The binding site on this MoaD/ThiS family protein from a Thermoprotei archaeon posed a mixed chemical problem: acidic side chains, which are costly to strip of water, lay among aromatic and aliphatic ones that favor burial. A nanobody was mutated against this surface. All structures and binding effects were a model's estimates, not measurements.

Target: MRWGMPLRIRVRYLGVLRDYLGVFEDVLEFDDGDYSIKDVLEAIRDIRPKYRRIESMLPMVWVYLNGKQVLPLSKVKVSDGDEVALMPTLHEGG

Starting nanobody: QVQLVESGGGLVQAGGSLKVSCAASGRTSRIGLMAWFRQAPGKEREFVSGIKRDGTTYYADSVKGRFTISRDNTKNTVSLQMDSLKPEDTAVYYCAARPPYYPVDAPLDTYFYWGQGTQVTVSS

A model of the two together, with the target as the first chain:
């Protein structure tokens, strides 16, 4: 068994997130381990306090893993090279 | 939520040895680098040693060759074997952990989890 490899997750910020943060993407590097979408979102909040602030002001942020919508608290696991896209909504309801 | 609990501190004569241990409990996905810091009276807390989940180790220059850090990822414990102890090693030793998405050289405030500390006293 090989000892684990770090995971690199690409995060894309869409819509008002891109404008507010001033960046369109991040690459997160996780130490060896098993991580979920929930873990990725927690990492983003920790690394980017501005994301945490704007996320709290929005009705919802849609999360896409490699183009497929997932729930923000999902235990769906991520793999090295995955892309997580964040699309904010400005409307109530949804 | 992560909790860190240190053990193994004590009083030892100069030139002696001690082993301190730290047990982590709670959410293991929040634990990347585990490290030991120490703080002597009137001094700032300083990095002593750290170990990544993959086994990569880091040591402050003042302890290289004398201290050995080890980690059991199954039990989420880290140990620091301290040999050839000197009076200047006297301090409270704190176990700390940071999330797995910070680089090694990240600032001190990226260590989100701290234990209560264990006293190590080295007498002349």
């Amino acid at each position: 068994m090989r000892w684990g490899m770090p995971l690199r997750i690409r995060v894309r910020y869409l819509g008002v997130l891109r404008d507010y943060l001033g960046v369109f993407e991040d690459v997160l590097e996780f130490d060896d381990g098993d991580y979920s979408i929930k873990d990725v979102l927690e990492a983003i909040r920790d690394i980017r306090p501005k994301y945490r602030r704007i996320e709290s002001m929005l009705p919802m942020v849609w999360v896409y893993l490699n183009g497929k919508q997932v729930l923000p608290l999902s235990k769906v696991k991520v793999s090295d090279g995955d892309e997580v896209a964040l699309m904010p909504t400005l409307h109530e309801g949804g | 939520q992560v909790q860190l609990v240190e053990s193994g501190g004590g009083l030892v004569q100069a030139g002696g040895s001690l082993k301190v241990s730290c047990a982590a409990s709670g959410r293991t996905s929040r634990i990347g680098l585990m490290a030991w810091f120490r703080q002597a009276p009137g001094k700032e807390r300083e990095f002593v040693s750290g170990i990544k989940r993959d086994g990569t180790t880091y040591y402050a220059d003042s302890v290289k060759g004398r201290f050995t850090i080890s980690r059991d990822n199954t039990k989420n414990t880290v140990s620091l074997q301290m040999d050839s102890l000197k009076p200047e090693d006297t301090a409270v030793y704190y176990c700390a952990a940071r999330p797995p998405y910070y680089p090694v050289d990240a600032p001190l405030d990226t260590y989100f989890y701290w234990g209560q500390g264990t006293q190590v006293t080295v007498s002349s």

Numbering was sequential along each chain, without an antibody scheme. Mutated positions always belonged to the binder.

The first mutant carried T to S at position 56 (CDR2) and L to E at position 108 (CDR3), where neither original residue had steady target contact. Predicted binding was essentially unchanged. The replacements also made no steady contact, and the starting design remained the running best.

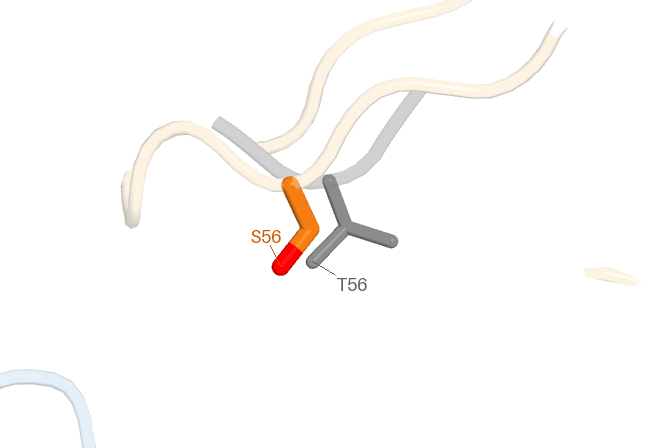
T to S at position 56, with no target residue near enough to draw; close-ups show old side chains in gray, new ones in orange and target residues in blue. Only one of the repeated predictions is pictured each time, with dashes for its possible hydrogen bonds; a bond that most other predictions lack is treated as absent in the text.

Y to E at position 101 was paired with Y to H at position 102, both in CDR3. Binder Y101 had packed against target F30, A43, D46 and I47 and hydrogen-bonded to D46, whose backbone bonded to binder Y102. The mutant was a far poorer predicted binder and could not be placed reliably. Glutamate plausibly suited neither the hydrophobic patch nor its acidic edge.

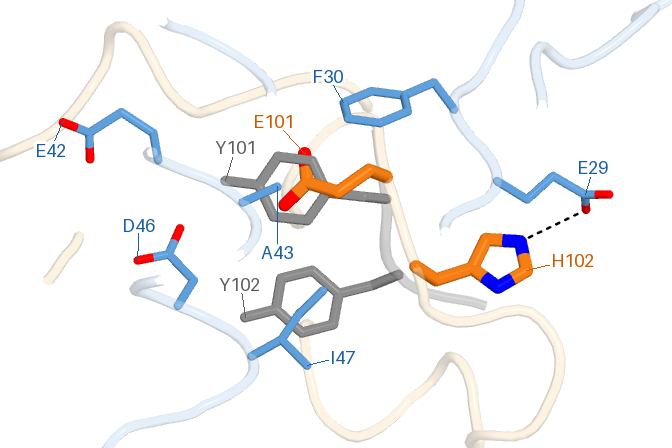
Mutations at 101 and 102, with target F30, D46 and I47.

R to I at position 27 (CDR1) and R to Q at position 53 (CDR2) replaced arginines that had, respectively, formed salt bridges with target D39 and E42 and hydrogen-bonded to the target D32 backbone. The pair was predicted to impair binding greatly. The pose became uncertain, perhaps because less positive charge faced the acidic surface.

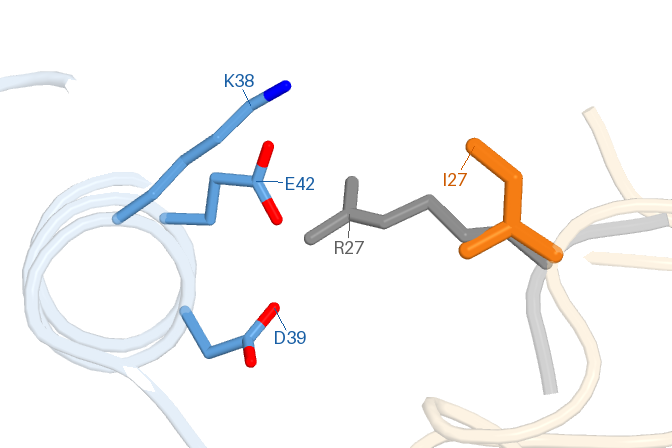
R to I at position 27, overlaid on the earlier pose, with target K38, D39 and E42.

Next, R to G at position 53 accompanied P to W at position 100. The arginine had bonded to target D32, while the CDR3 proline had packed on target D31 and Y35 and shared a backbone hydrogen bond with D31. This mutant underperformed in silico. Without a dependable pose, neither mutation could be singled out.

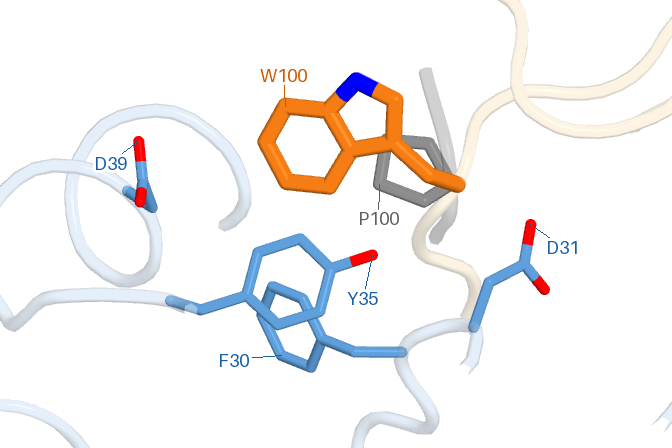
P to W at position 100, with target F30, D31 and Y35.

S to G at position 29 removed a CDR1 hydroxyl bonded to target D39, and Y to H at position 101 changed the ring lying against target F30 and I47. The result was far inferior by the score. Its placement was unresolved, but the smaller, more polar histidine may have covered that patch poorly.

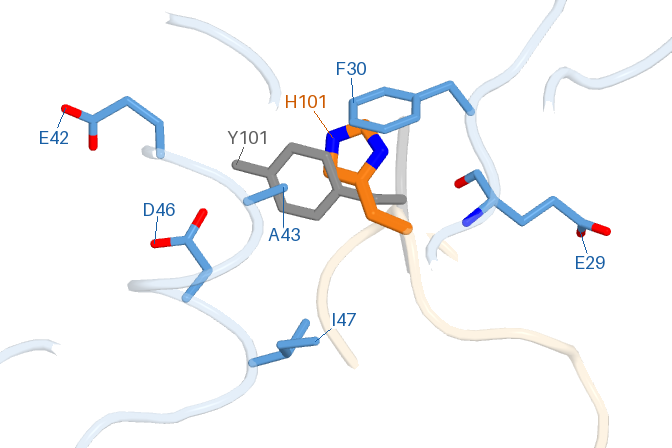
Y to H at position 101, with target F30, D46 and I47.

Another mutant combined S to F at position 29, previously bonded to target D39, with P to R at position 100, previously against target D31 and Y35. It was a poorer predicted binder. No trustworthy pose emerged, although phenylalanine could not have supplied the serine's side-chain hydrogen bond.

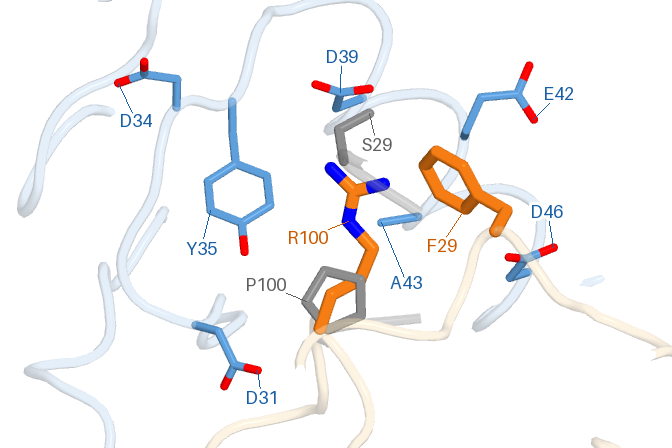
Mutations at 29 and 100, with target D31, Y35 and D39.

P to V at position 100 and Y to T at position 102 altered contacts with target D31 and Y35 and with the target D46 backbone, respectively. The mutant underperformed badly in silico and lacked a well-defined pose. Two β-branched residues may have distorted CDR3.

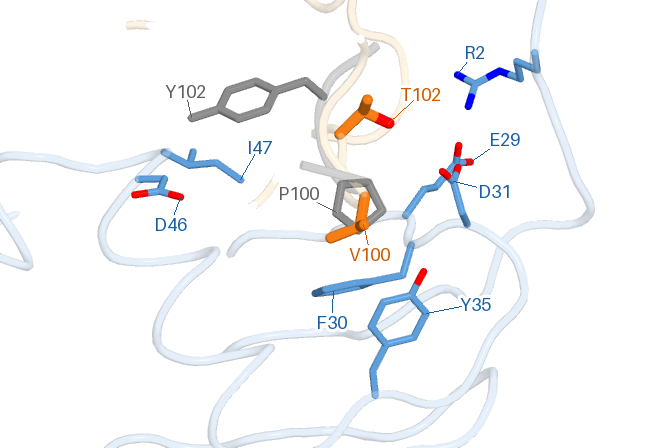
Mutations at 100 and 102, with target D31, Y35 and D46.

P to F at position 100, beside target D31 and Y35, was combined with Y to I at position 111, a CDR3 site without steady contact. The pair was predicted to improve binding and became the running best. Binder F100 kept the proline's contacts and added target F30, suggesting a good aromatic fit, while binder I111 made no steady contact. The pose also shifted: binder R27 exchanged target D39 and E42 for D46 and left the like-charged K38, and binder L33 reached target W3. Neither mutation was tested alone.

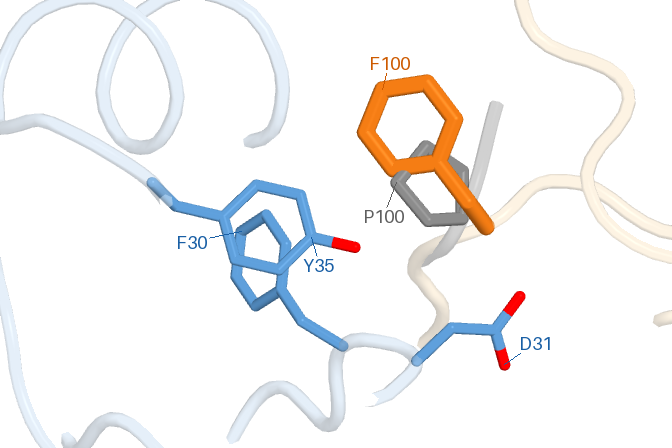
P to F at position 100, with target F30, D31 and Y35.

On this background, R to Y at position 27 and R to L at position 30 replaced two CDR1 arginines salt-bridged to target D46. Predicted binding was severely impaired, and no pose was credible. Neutral side chains presumably left that carboxylate uncompensated.

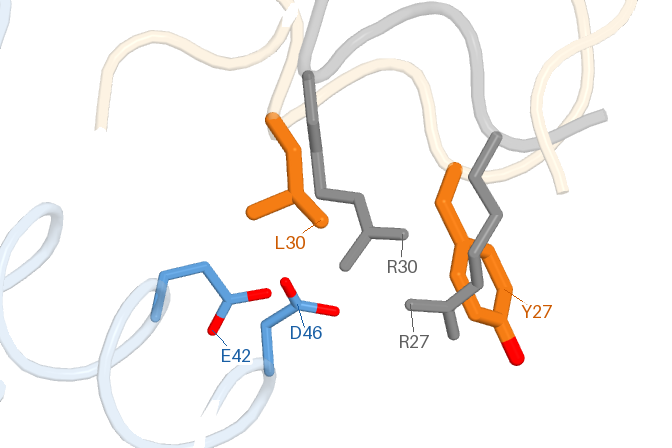
Mutations at 27 and 30, with target E42 and D46.

Y to W at position 58 (CDR2) enlarged a ring resting on target W3, while Y to T at position 101 removed the ring against target F30, A43, D46 and I47. The mutant was far inferior by the score and could not be positioned with confidence. Threonine was probably too small to substitute for tyrosine there.

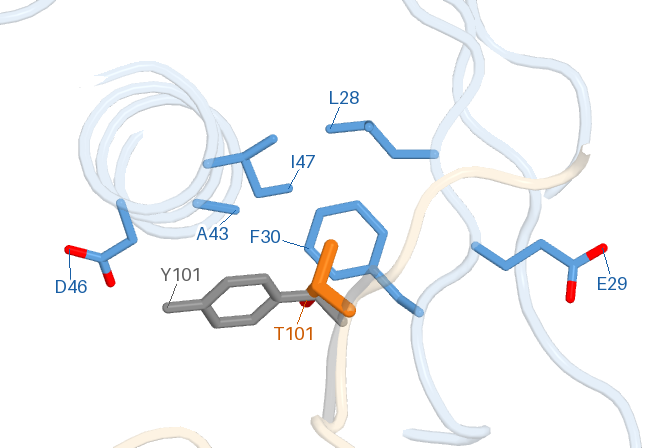
Y to T at position 101, with target F30, A43, D46 and I47.

R to E at position 27 reversed a charge paired with target D46. It came with Y to S at position 102, where tyrosine now packed on target E29 and hydrogen-bonded to it, including backbone to backbone. This was a much poorer predicted binder, with an indeterminate pose. Charge repulsion and lost packing were both plausible causes.

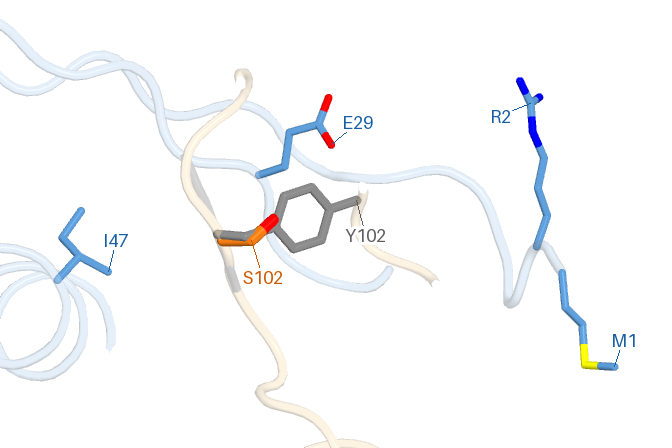
Y to S at position 102, with target R2, E29 and I47.

R to S at position 30 and Y to K at position 102 changed partners of target D46 and E29, respectively. The mutant underperformed in silico. Binder K102 kept the backbone bond and packing and formed a salt bridge with target E29, but binder S30 only grazed target D46. The new ion pair apparently did not repay the loss of the arginine, the ring or both.

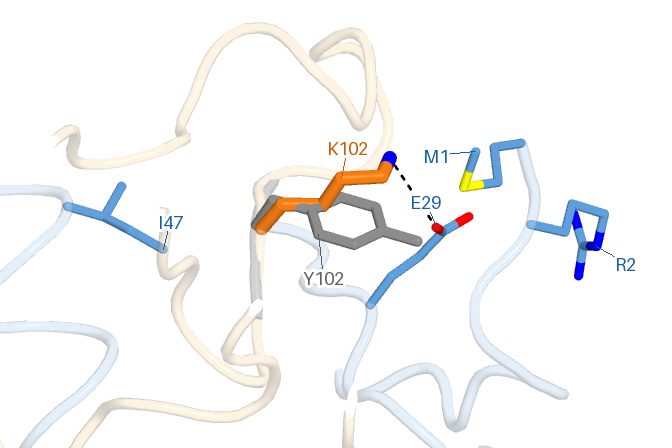
Y to K at position 102, with target R2 and E29.

T to S at position 56 and L to E at position 108 were then revisited. The threonine still lacked steady contact, but the leucine now brushed target M1. The mutant outperformed the running best in silico and replaced it. Binder E108 packed on target M1 and hydrogen-bonded to its backbone, as binder R98 now did too, while binder S56 stayed uninvolved. The earlier pose shift had probably brought the target's amino terminus within reach.

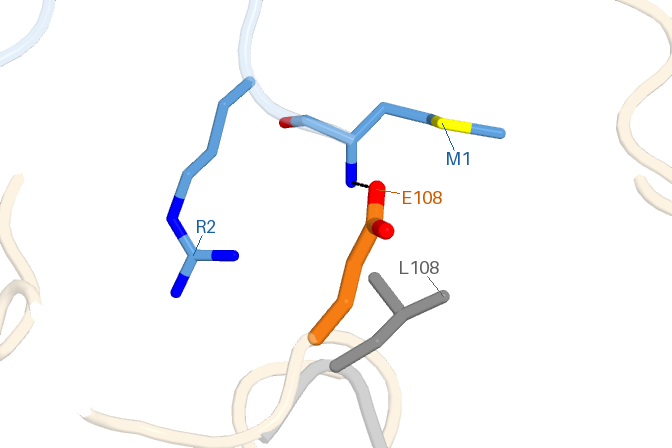
L to E at position 108, with target M1 and R2.

Y to R at position 102, against target E29, was paired with E to D at position 108, against target M1. The mutations were predicted to impair binding sharply. Binder R102 formed a salt bridge with target E29, but binder D108 had no steady contact, and binder F37, R98 and F112 lost target M1. Aspartate may have been too short.

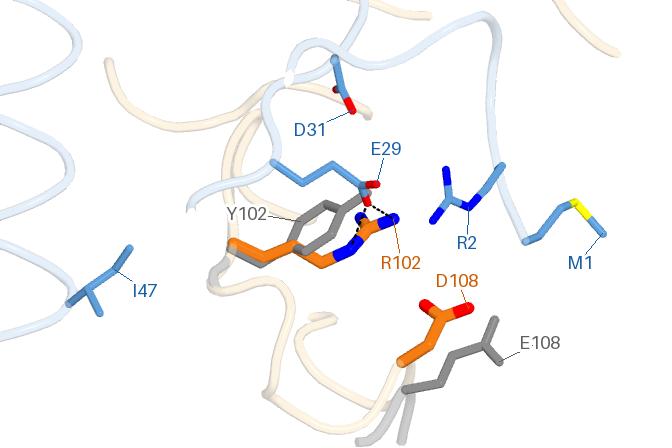
Mutations at 102 and 108, with target M1 and E29.

R to F at position 30 replaced a salt-bridge partner of target D46, and F to R at position 100 replaced the ring against target F30, D31 and Y35. The mutant was far inferior by the score. Binder F30 scarcely reached target D46, and binder R100 kept only the backbone bond to target D31. Charge and aromatic surface each appeared misplaced.

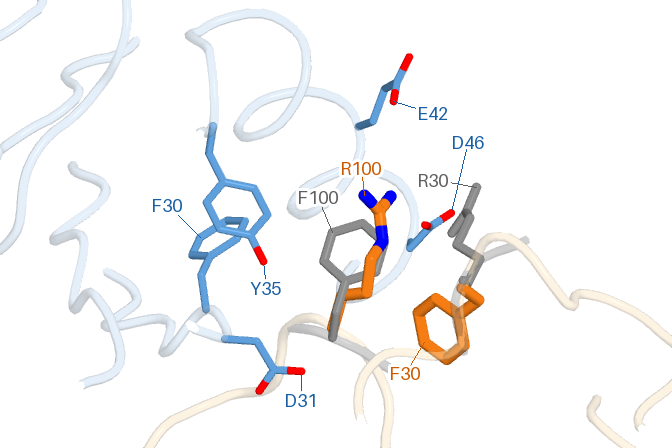
Mutations at 30 and 100, with target F30, D31, Y35 and D46.

R to T at position 27, formerly paired with target D46, accompanied I to R at position 111, formerly without steady contact. A far poorer predicted binder resulted. Binder R111 gained a salt bridge with target E29, but binder T27 lost contact, binder E108 neared the like-charged E29, and several contacts with target M1 and W3 disappeared. The relocated charge seemed to unsettle the interface.

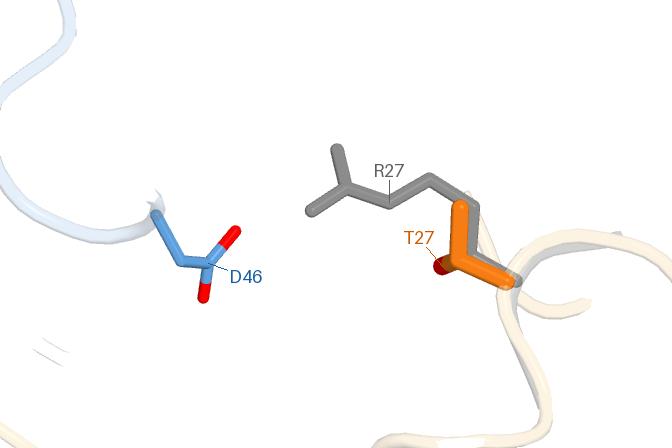
R to T at position 27, with target D46.

Y to S at position 102 and P to A at position 103 trimmed CDR3 residues packed on target E29 and I47, respectively. The mutant underperformed severely in silico, leaving its pose in doubt. Reduced packing and a more flexible loop could have contributed.

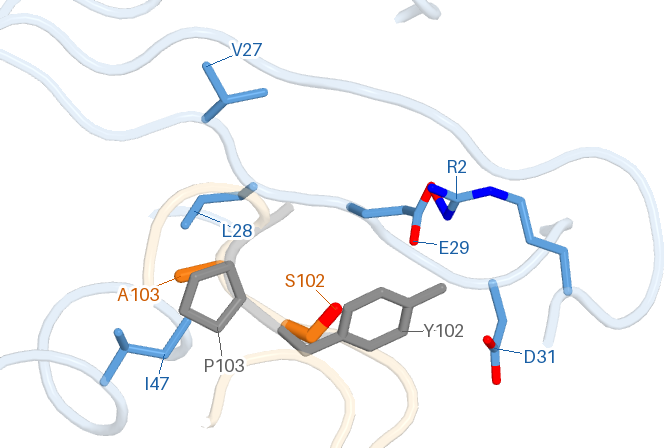
Mutations at 102 and 103, with target E29 and I47.

Y to T at position 58, which rested on target W3, was combined with P to Y at position 99, a CDR3 residue that grazed target D31. The mutant was superior by the score and became the running best. Binder T58 still packed on target W3, and binder Y99 only skimmed target D46. Some packing was lost elsewhere, so the contacts did not explain the gain.

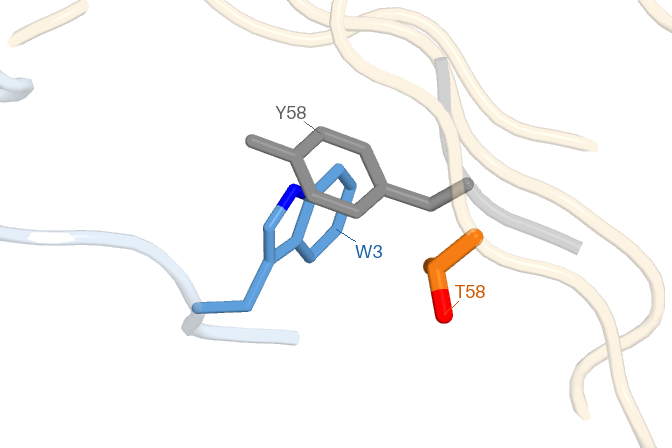
Y to T at position 58, with target W3.

That mutant was the best overall and a far better predicted binder than the starting design, with a confidently modelled interface. It carried binder S56, T58, Y99, F100, E108 and I111.

Final nanobody: QVQLVESGGGLVQAGGSLKVSCAASGRTSRIGLMAWFRQAPGKEREFVSGIKRDGSTTYADSVKGRFTISRDNTKNTVSLQMDSLKPEDTAVYYCAARYFYYPVDAPEDTIFYWGQGTQVTVSS

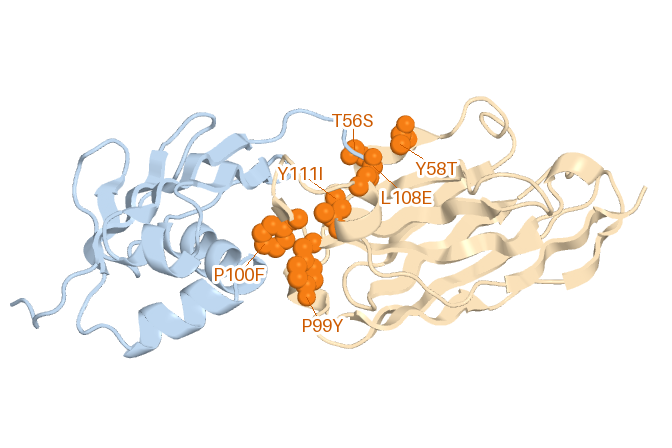
The final complex, with the target pale blue, the binder pale orange and mutated side chains as orange spheres.

The predictions favored an aromatic CDR3 core: binder F100 against target F30, D31 and Y35, binder Y101 against target F30, A43, D46 and I47, and binder Y102 along target E29. Binder P103 covered target I47, and binder V104 paired its backbone with target V27. Around this core, arginines at binder positions 27, 30 and 98 met target D46, E42 and D31, respectively. Glutamate at position 108 reached target M1, while binder L33, K52 and T58 packed on target W3. Although mutations were tested only in pairs, the predictions argued against removing the CDR1 arginines, shortening the glutamate, or exchanging the core rings for small or charged residues, even when a new salt bridge formed.